The target is the HicB-family antitoxin component of a toxin-antitoxin system from Lactobacillaceae.

Target sequence: MKKKFQNVVDAYPVIISYDSNETEYPYFAHIVDLDSDTTGQSLEDVIKMARCAIGDEIIARQDEGLDVPKASRNVQADSKDDIVTYIDINVNKYRATIDNRTVKKTVTIPSYLNELGQEKGINFSEALTNTLREKLNI

Starting antibody Fv, with heavy (H:) and light (L:) chains each numbered sequentially: VH: EVQLQESGPGLVKPSQSLSLTCTVTGYSFARSRRLNWLRQLPGNKLEWMGYILGLDTHLYNPSLKRRISITRDTSKNQFFLQLNSVTTEDTATYYCARGISKNYGRILYWGQGTSVTVSS VL: DIQMTQTTSSLSASLGDRVTISCRASQDIDKYLNWYQQKPDGTVKLLIYYASNLESGVPSRFSGSGSGTDYSLTISNLDQDDIATYFCQQSKRRRLTFGGGTKLEIK

In silico complex, binder last:
Amino acid sequence: MKKKFQNVVDAYPVIISYDSNETEYPYFAHIVDLDSDTTGQSLEDVIKMARCAIGDEIIARQDEGLDVPKASRNVQADSKDDIVTYIDINVNKYRATIDNRTVKKTVTIPSYLNELGQEKGINFSEALTNTLREKLNI
Amino acid sequence: EVQLQESGPGLVKPSQSLSLTCTVTGYSFARSRRLNWLRQLPGNKLEWMGYILGLDTHLYNPSLKRRISITRDTSKNQFFLQLNSVTTEDTATYYCARGISKNYGRILYWGQGTSVTVSS
Amino acid sequence: DIQMTQTTSSLSASLGDRVTISCRASQDIDKYLNWYQQKPDGTVKLLIYYASNLESGVPSRFSGSGSGTDYSLTISNLDQDDIATYFCQQSKRRRLTFGGGTKLEIK
């Protein structure tokens, strides 16, 4: 059963650090207000991972009825080499992307595509899903 | 108040796997917390074994050479240590602990510790 | 890895004394150094973080100092509750390492 929650749309401060002694996952992200951490293989990877970690933490707090802190401003890094950045999150949108439940949709397609697709054994659900992911850039 | 409690067998035979559970109470357990396993070897040697982070990312002590796996189950407020191919040198007191990740790499919440002996 | 050395493995002192426990890092850790107290029953408490900051709820008779590679924990006005083993721990690197501990006994 899905609970309805007030959406959280904000940008949370994240401290990103790099450790050249780590070979596989040298980038680390600390999400200041949520007491959360993750790692990444590159700067862009750790930014993506941090957004997901922010979403996961806020979802977990909402689901448990816990307070969700407002994003801080004026965050300072512990080291001069660290990067302080703000990472956006839209929590309801993030919830939708991790919901793996399948829904049914009734659609209309041209008869010749239906017949040819069936003859070739095309999985219509899979084809539609892949196309939607491409159009949504997800 | 946040409490962590280790549980598992106190005796493991060499070459088998050591499996421990940490149960967290008094604090709602979320997927992105920094959750540590540590051990104290004979001679007061405290060793950080590793932690699990957000999105089940992890960092392990290289001395454990991929024998270690740390996992979690957020629905049960538990996280787990598995240490494979144990020897008598793995005899220790094992601690689970939660770090405060925003300030200086400190470990604020510690379990009571559980003794594990590896012998035939 | 950064090795942490506590050269004194045990100390004995009287109630009311002031003691200092030393910790040395194998390289500069820029004050990323924490102190822990392990009671005889095995329970562990954080005392000091970032070399000199007192953790909430810790008595003010505990203090920390140092920089670079050399750090110390000072305990003033020793109390019976201070019977414990004290560990330093560096967090300059994410792969945390601890000193060998210093056991404090009170006569």

Every structure and binding effect here is a model's prediction, not an experimental finding.

## Candidate 1

Following H:L53I, the complex shows impaired predicted binding. In CDR-H2, isoleucine rests against the target's Asp37 and Thr38, just as leucine does. But next door, H:Gly54 loses its backbone hydrogen bond to Asp37, and H:Arg98 loses its salt bridge to Asp35, so the cost may be indirect. We keep the starting design.

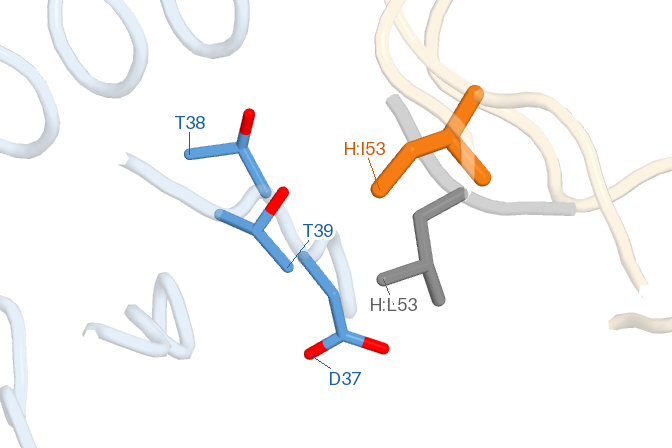
H:L53I beside Asp37, Thr38 and Thr39, with the old side chain gray, the new one orange and target residues blue. These views use one predicted model apiece and draw its polar contacts as dashes; some don't hold up in repeat predictions, and the text doesn't count them.

## Candidate 2

Should H:T57Q, H:S101T and H:G105Y be adopted, the model says the target will be held more tightly. H:Thr57 only grazes the target, whereas the longer glutamine hydrogen-bonds to strand residues Thr38 and Thr39. Position 101 gives up hydrogen bonds to His30 and Asp37 and leans on His30 instead; H:Tyr105 finds no lasting partner. Glutamine's reach is a plausible explanation, though we can't separate the swaps. All three carry forward.

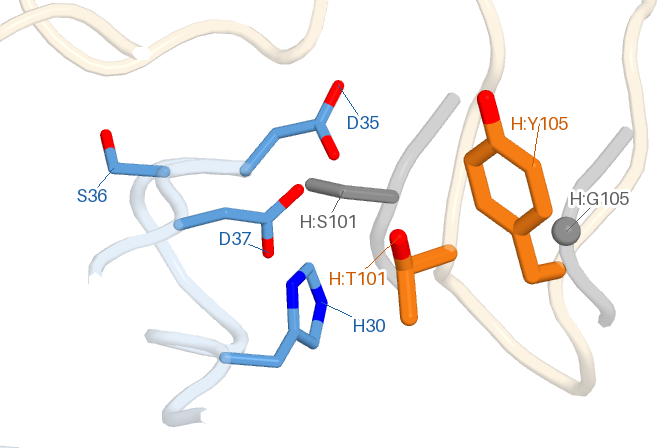
H:S101T and H:G105Y, with His30, Asp35, Ser36 and Asp37.

## Candidate 3

With H:S32G, the binder is expected to bind more tightly. This CDR-H1 position stops touching Ser36 but keeps its backbone hydrogen bond to Asp37. Perhaps glycine lets the backbone settle more comfortably against the strand. This becomes the best design so far.

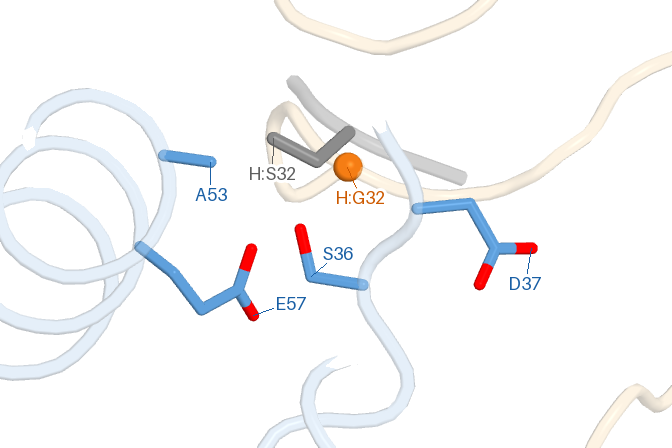
H:S32G near Ser36, Asp37, Ala53 and Glu57.

## Candidate 4

Following H:K102Q, predicted binding improves. In CDR-H3, lysine brushes His30, and glutamine brushes both His30 and Val32, while H:Arg33 loses hydrogen bonds to the target's backbone. These contacts don't explain the gain, but we keep the swap.

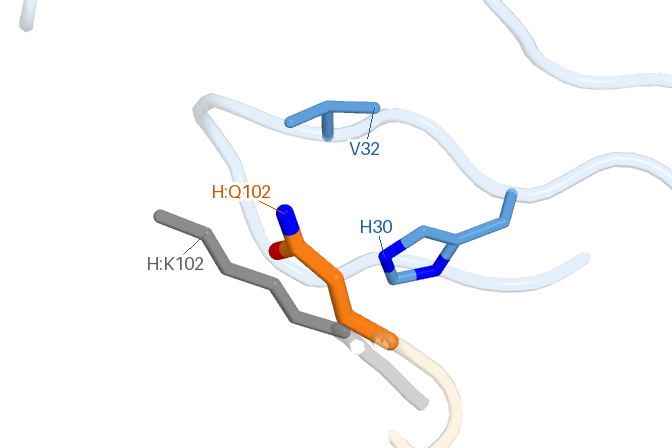
H:K102Q beside His30 and Val32.

## Candidate 5

Should we adopt H:F29H, the predicted grip will be about the same. Phenylalanine has no steady contact in this model; histidine hydrogen-bonds to Glu57 and sits against Ala60 on the target's helix. So a new bond need not pay, perhaps because it merely replaces one to water. We leave this swap behind.

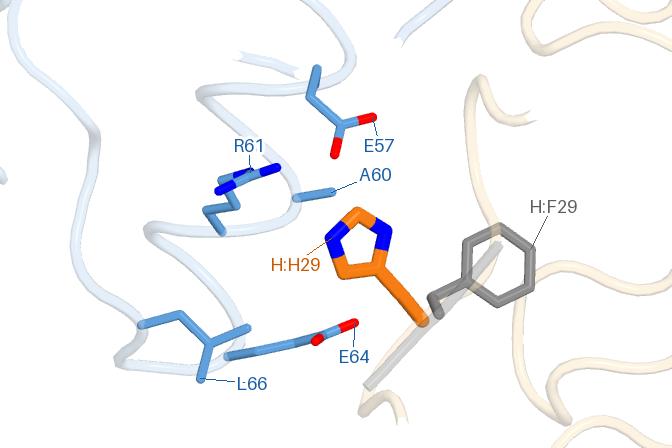
H:F29H with Glu57, Ala60, Arg61, Glu64 and Leu66.

## Candidate 6

With H:R33K and L:R93K, we expect looser binding. H:Arg33 lies against Asp35 in a salt bridge; lysine pairs with Glu57 instead and bonds to the backbone of Leu34 and Asp35. Both sit near the like-charged Arg61. In CDR-L3, position 93 goes from resting on Asn21 to skimming it. Arginine's broad, flat tip may matter beyond its charge at either site. Both arginines stay.

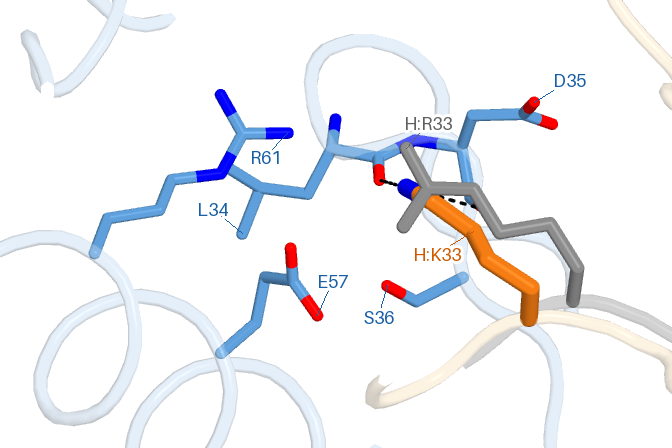
H:R33K among Leu34, Asp35, Ser36, Glu57 and Arg61.

## Candidate 7

Following H:L55I, the modelled complex binds less well. Leucine nestles against Met49, Cys52 and Ala53, a hydrophobic patch on the helix. Isoleucine, equally greasy but branched nearer the backbone, makes only glancing contact. Shape seems to count here, and we keep leucine.

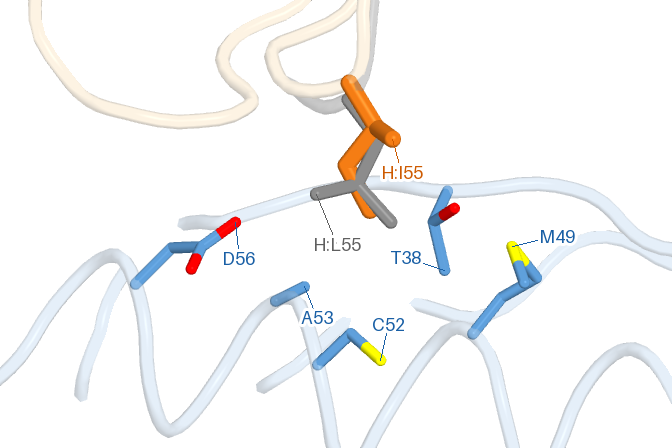
H:L55I facing Thr38, Met49, Cys52, Ala53 and Asp56.

## Candidate 8

Should H:L53I and H:G54A go in together, the target is predicted to be held more tightly. Position 53 stays on Asp37 and Thr38 but leaves Phe28. Where H:Gly54 hardly meets Asp37, alanine restores the backbone hydrogen bond, possibly by steadying the loop. Remember that H:L53I alone fared worse in the starting design. That points toward alanine or the pairing, though the background has changed too. Both carry forward.

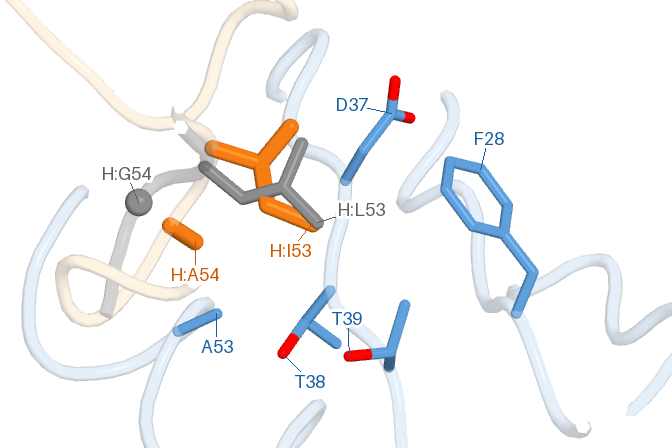
H:L53I and H:G54A with Phe28, Asp37, Thr38, Thr39 and Ala53.

## Candidate 9

With H:R34I and H:N103K, the binder is expected to bind less tightly. H:Arg34 lies on Phe28 and forms a salt bridge with Asp37; isoleucine just presses against that aspartate, offering no countercharge. Position 103 grazes Asp78 either way. The lost bridge is the likelier cause, and we take neither swap.

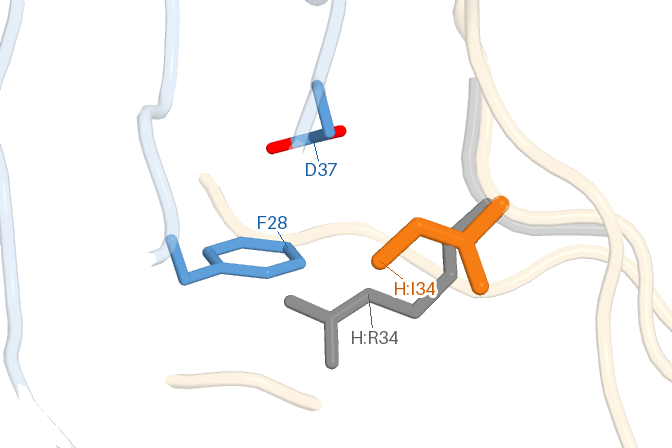
H:R34I beside Phe28 and Asp37.

## Candidate 10

Following H:S28G, predicted binding is essentially unchanged. Serine's hydrogen bond to Glu64 disappears, while H:Phe29 picks up Leu66. That bond is either worth little or compensated. The best design so far keeps its serine.

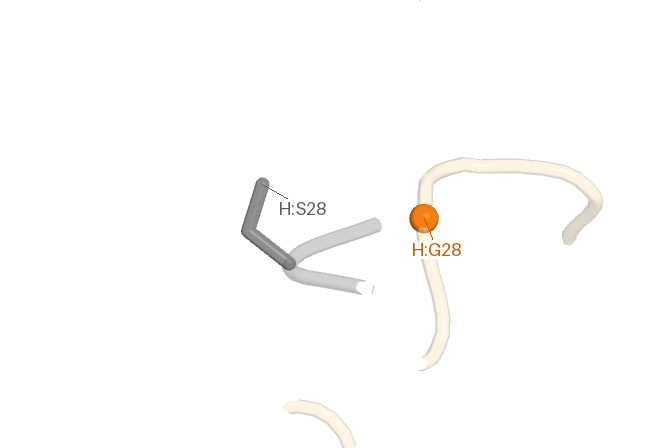
H:S28G, with the old binder laid onto the new pose and no target residue close enough to draw.

## Candidate 11

Should H:R31Y, H:R34M and H:T101I be adopted, the model has the target held more weakly. Tyrosine adds contact with Asp56 and Glu57, where arginine only skims Glu57. But methionine, though still on Phe28, cannot form the salt bridge to Asp37, and H:Ile101 trades threonine's His30 contact and Asp37 hydrogen bond for Phe28. Stripping Asp37 of polar partners probably hurts. We discard the set.

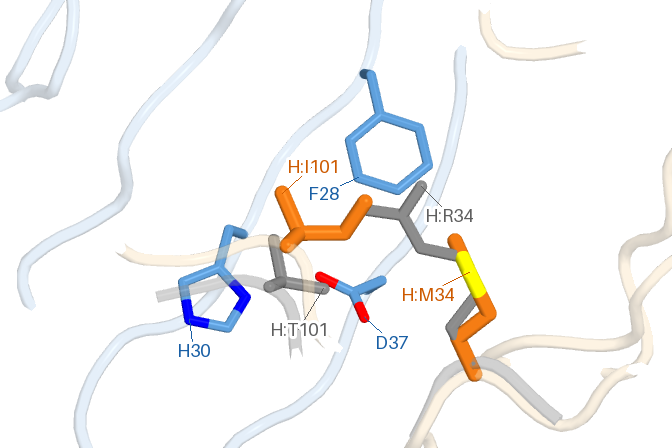
H:T101I and H:R34M around Phe28, His30 and Asp37.

## Candidate 12

With H:R98N, H:T101R and L:R95K, we expect weaker binding. H:Arg101 turns threonine's hydrogen bond with Asp37 into a salt bridge. However, H:Arg98's bridge to Asp35 and L:Arg95's to Glu22 both vanish, and neither replacement holds on to the target. Those losses may outweigh the gain; nothing carries forward.

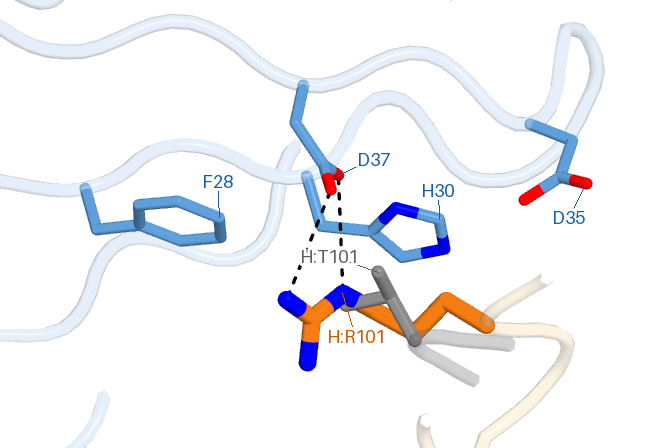
H:T101R with Phe28, His30, Asp35 and Asp37.

## Candidate 13

Following H:Q57S and H:T101S, computed binding is impaired. H:Ser101 keeps most of threonine's contacts, touching His30 and bonding to Asp37. H:Ser57, though, is too short for glutamine's hydrogen bonds to Thr38 and Thr39. That supports our reading of candidate 2, without isolating it. We keep glutamine and threonine.

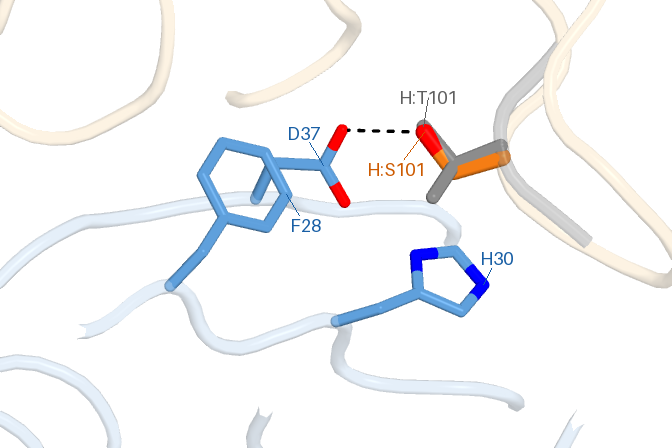
H:T101S near Phe28, His30 and Asp37.

## Candidate 14

Should we make H:R31Y, H:L55M and H:Y105K, the predicted hold will be far weaker. Tyrosine at 31 reaches Ala60 and bonds through its backbone to Glu57. Methionine keeps Met49 and Cys52 but misses Ala53, and position 105 loses a faint touch on Asp78. A poorer fit at 55 may contribute, but these modest changes don't explain so large a drop. We drop all three.

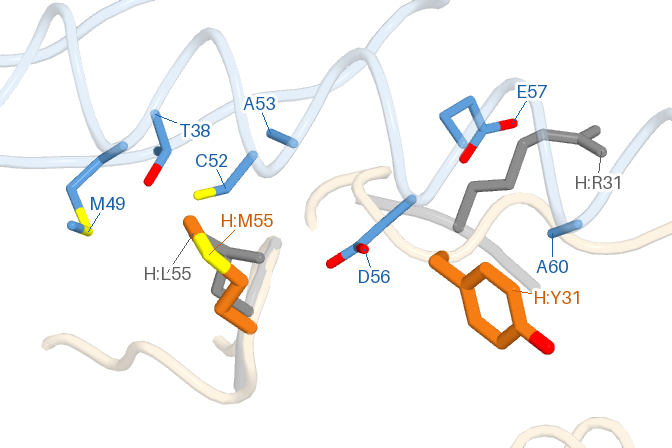
H:L55M and H:R31Y with Thr38, Met49, Cys52, Ala53, Asp56, Glu57 and Ala60.

## Candidate 15

With H:A54W, the binder is expected to bind less tightly. Tryptophan keeps the backbone bond to Asp37, covers the hydrophobic patch and hydrogen-bonds to Asp56. Meanwhile H:Leu55 loses Met49 and Cys52, and H:Gln57 no longer lies against Thr39. The big ring apparently crowds out its neighbors, so alanine stays.

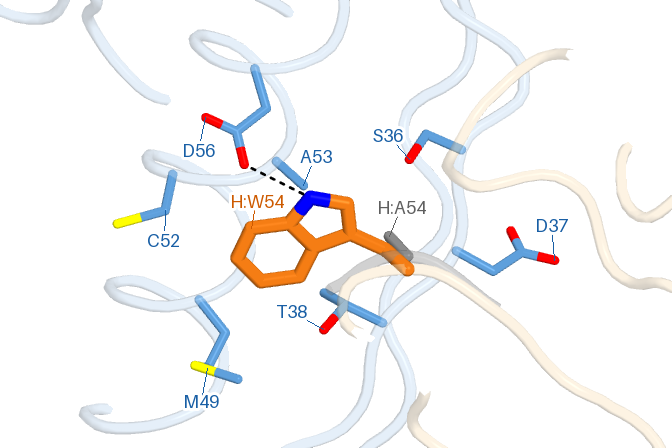
H:A54W against Ser36, Asp37, Thr38, Met49, Cys52, Ala53 and Asp56.

## Candidate 16

Following H:Y51R and H:Y104S, predicted binding falls sharply. H:Tyr51 brushes Phe28, and H:Tyr104 rests on Asp78 with a backbone hydrogen bond; neither replacement makes steady contact. The whole pose shifts, and H:Gly32 loses its bond to Asp37. Either tyrosine may help seat the binder, and we retain both.

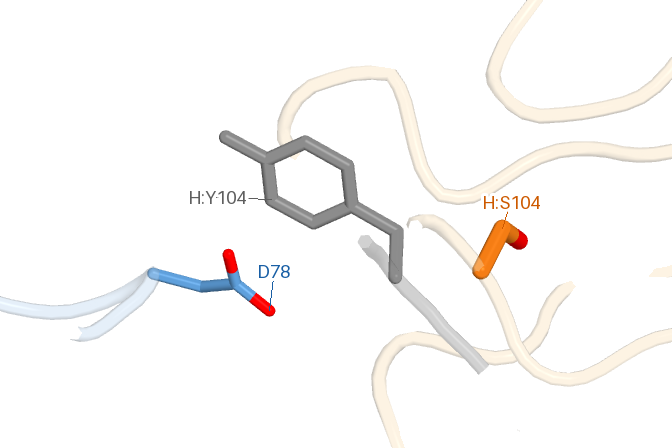
H:Y104S beside Asp78.

## Candidate 17

Should H:S28P, H:L55S and L:R93K be adopted, the target is predicted to be held far more weakly. Proline forfeits the Glu64 bond, and L:Lys93 leaves Asn21 for a salt bridge with Asp19. Small, polar H:Ser55 abandons the hydrophobic patch. Since losing the Glu64 bond was tolerated earlier, position 55 is our main suspect, though unproven. We reject the set.

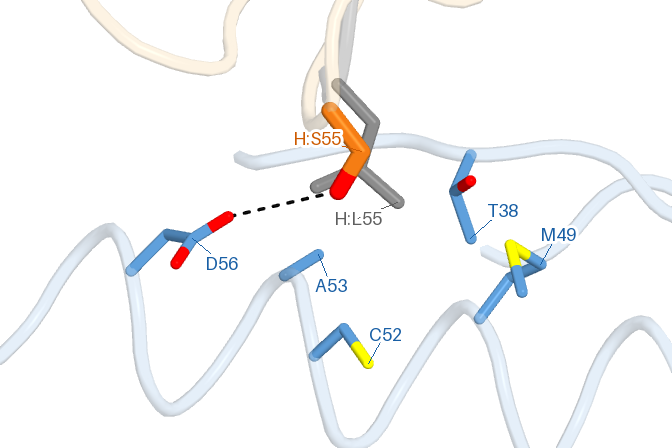
H:L55S facing Thr38, Met49, Cys52, Ala53 and Asp56.

## What this target wants

The best design overall is candidate 8, predicted to bind far better than the start. It carries H:S32G, H:L53I, H:G54A, H:T57Q, H:S101T, H:K102Q and H:G105Y.

Final sequence: VH: EVQLQESGPGLVKPSQSLSLTCTVTGYSFARGRRLNWLRQLPGNKLEWMGYIIALDQHLYNPSLKRRISITRDTSKNQFFLQLNSVTTEDTATYYCARGITQNYYRILYWGQGTSVTVSS VL: DIQMTQTTSSLSASLGDRVTISCRASQDIDKYLNWYQQKPDGTVKLLIYYASNLESGVPSRFSGSGSGTDYSLTISNLDQDDIATYFCQQSKRRRLTFGGGTKLEIK

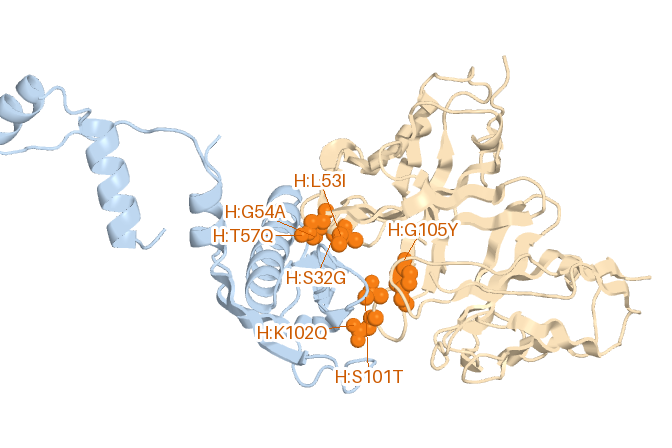
The final complex, with the target pale blue, the binder pale orange and side chains that differ from the start as orange spheres.

So what do the predictions favor? At the center, they favor surrounding Asp37: small residues at H:32 and H:54 bonding backbone to backbone, with H:Ile53, H:Arg34 and a polar H:Thr101 alongside. They favor leucine at H:55 for the Met49, Cys52 and Ala53 patch, and glutamine at H:57 to reach Thr38 and Thr39. Around that core, they favor arginines at H:33 and H:98 for Asp35 and at L:95 for Glu22, neutral glutamine at H:102 by His30, and tyrosine at H:104 on Asp78. Several of these preferences rest on combined swaps and remain tentative.

The predictions argue against bulk at H:54, reshaping H:Leu55, leaving the aspartates without polar partners, and assuming lysine can stand in for arginine. Above all, they suggest judging a new contact by what it displaces.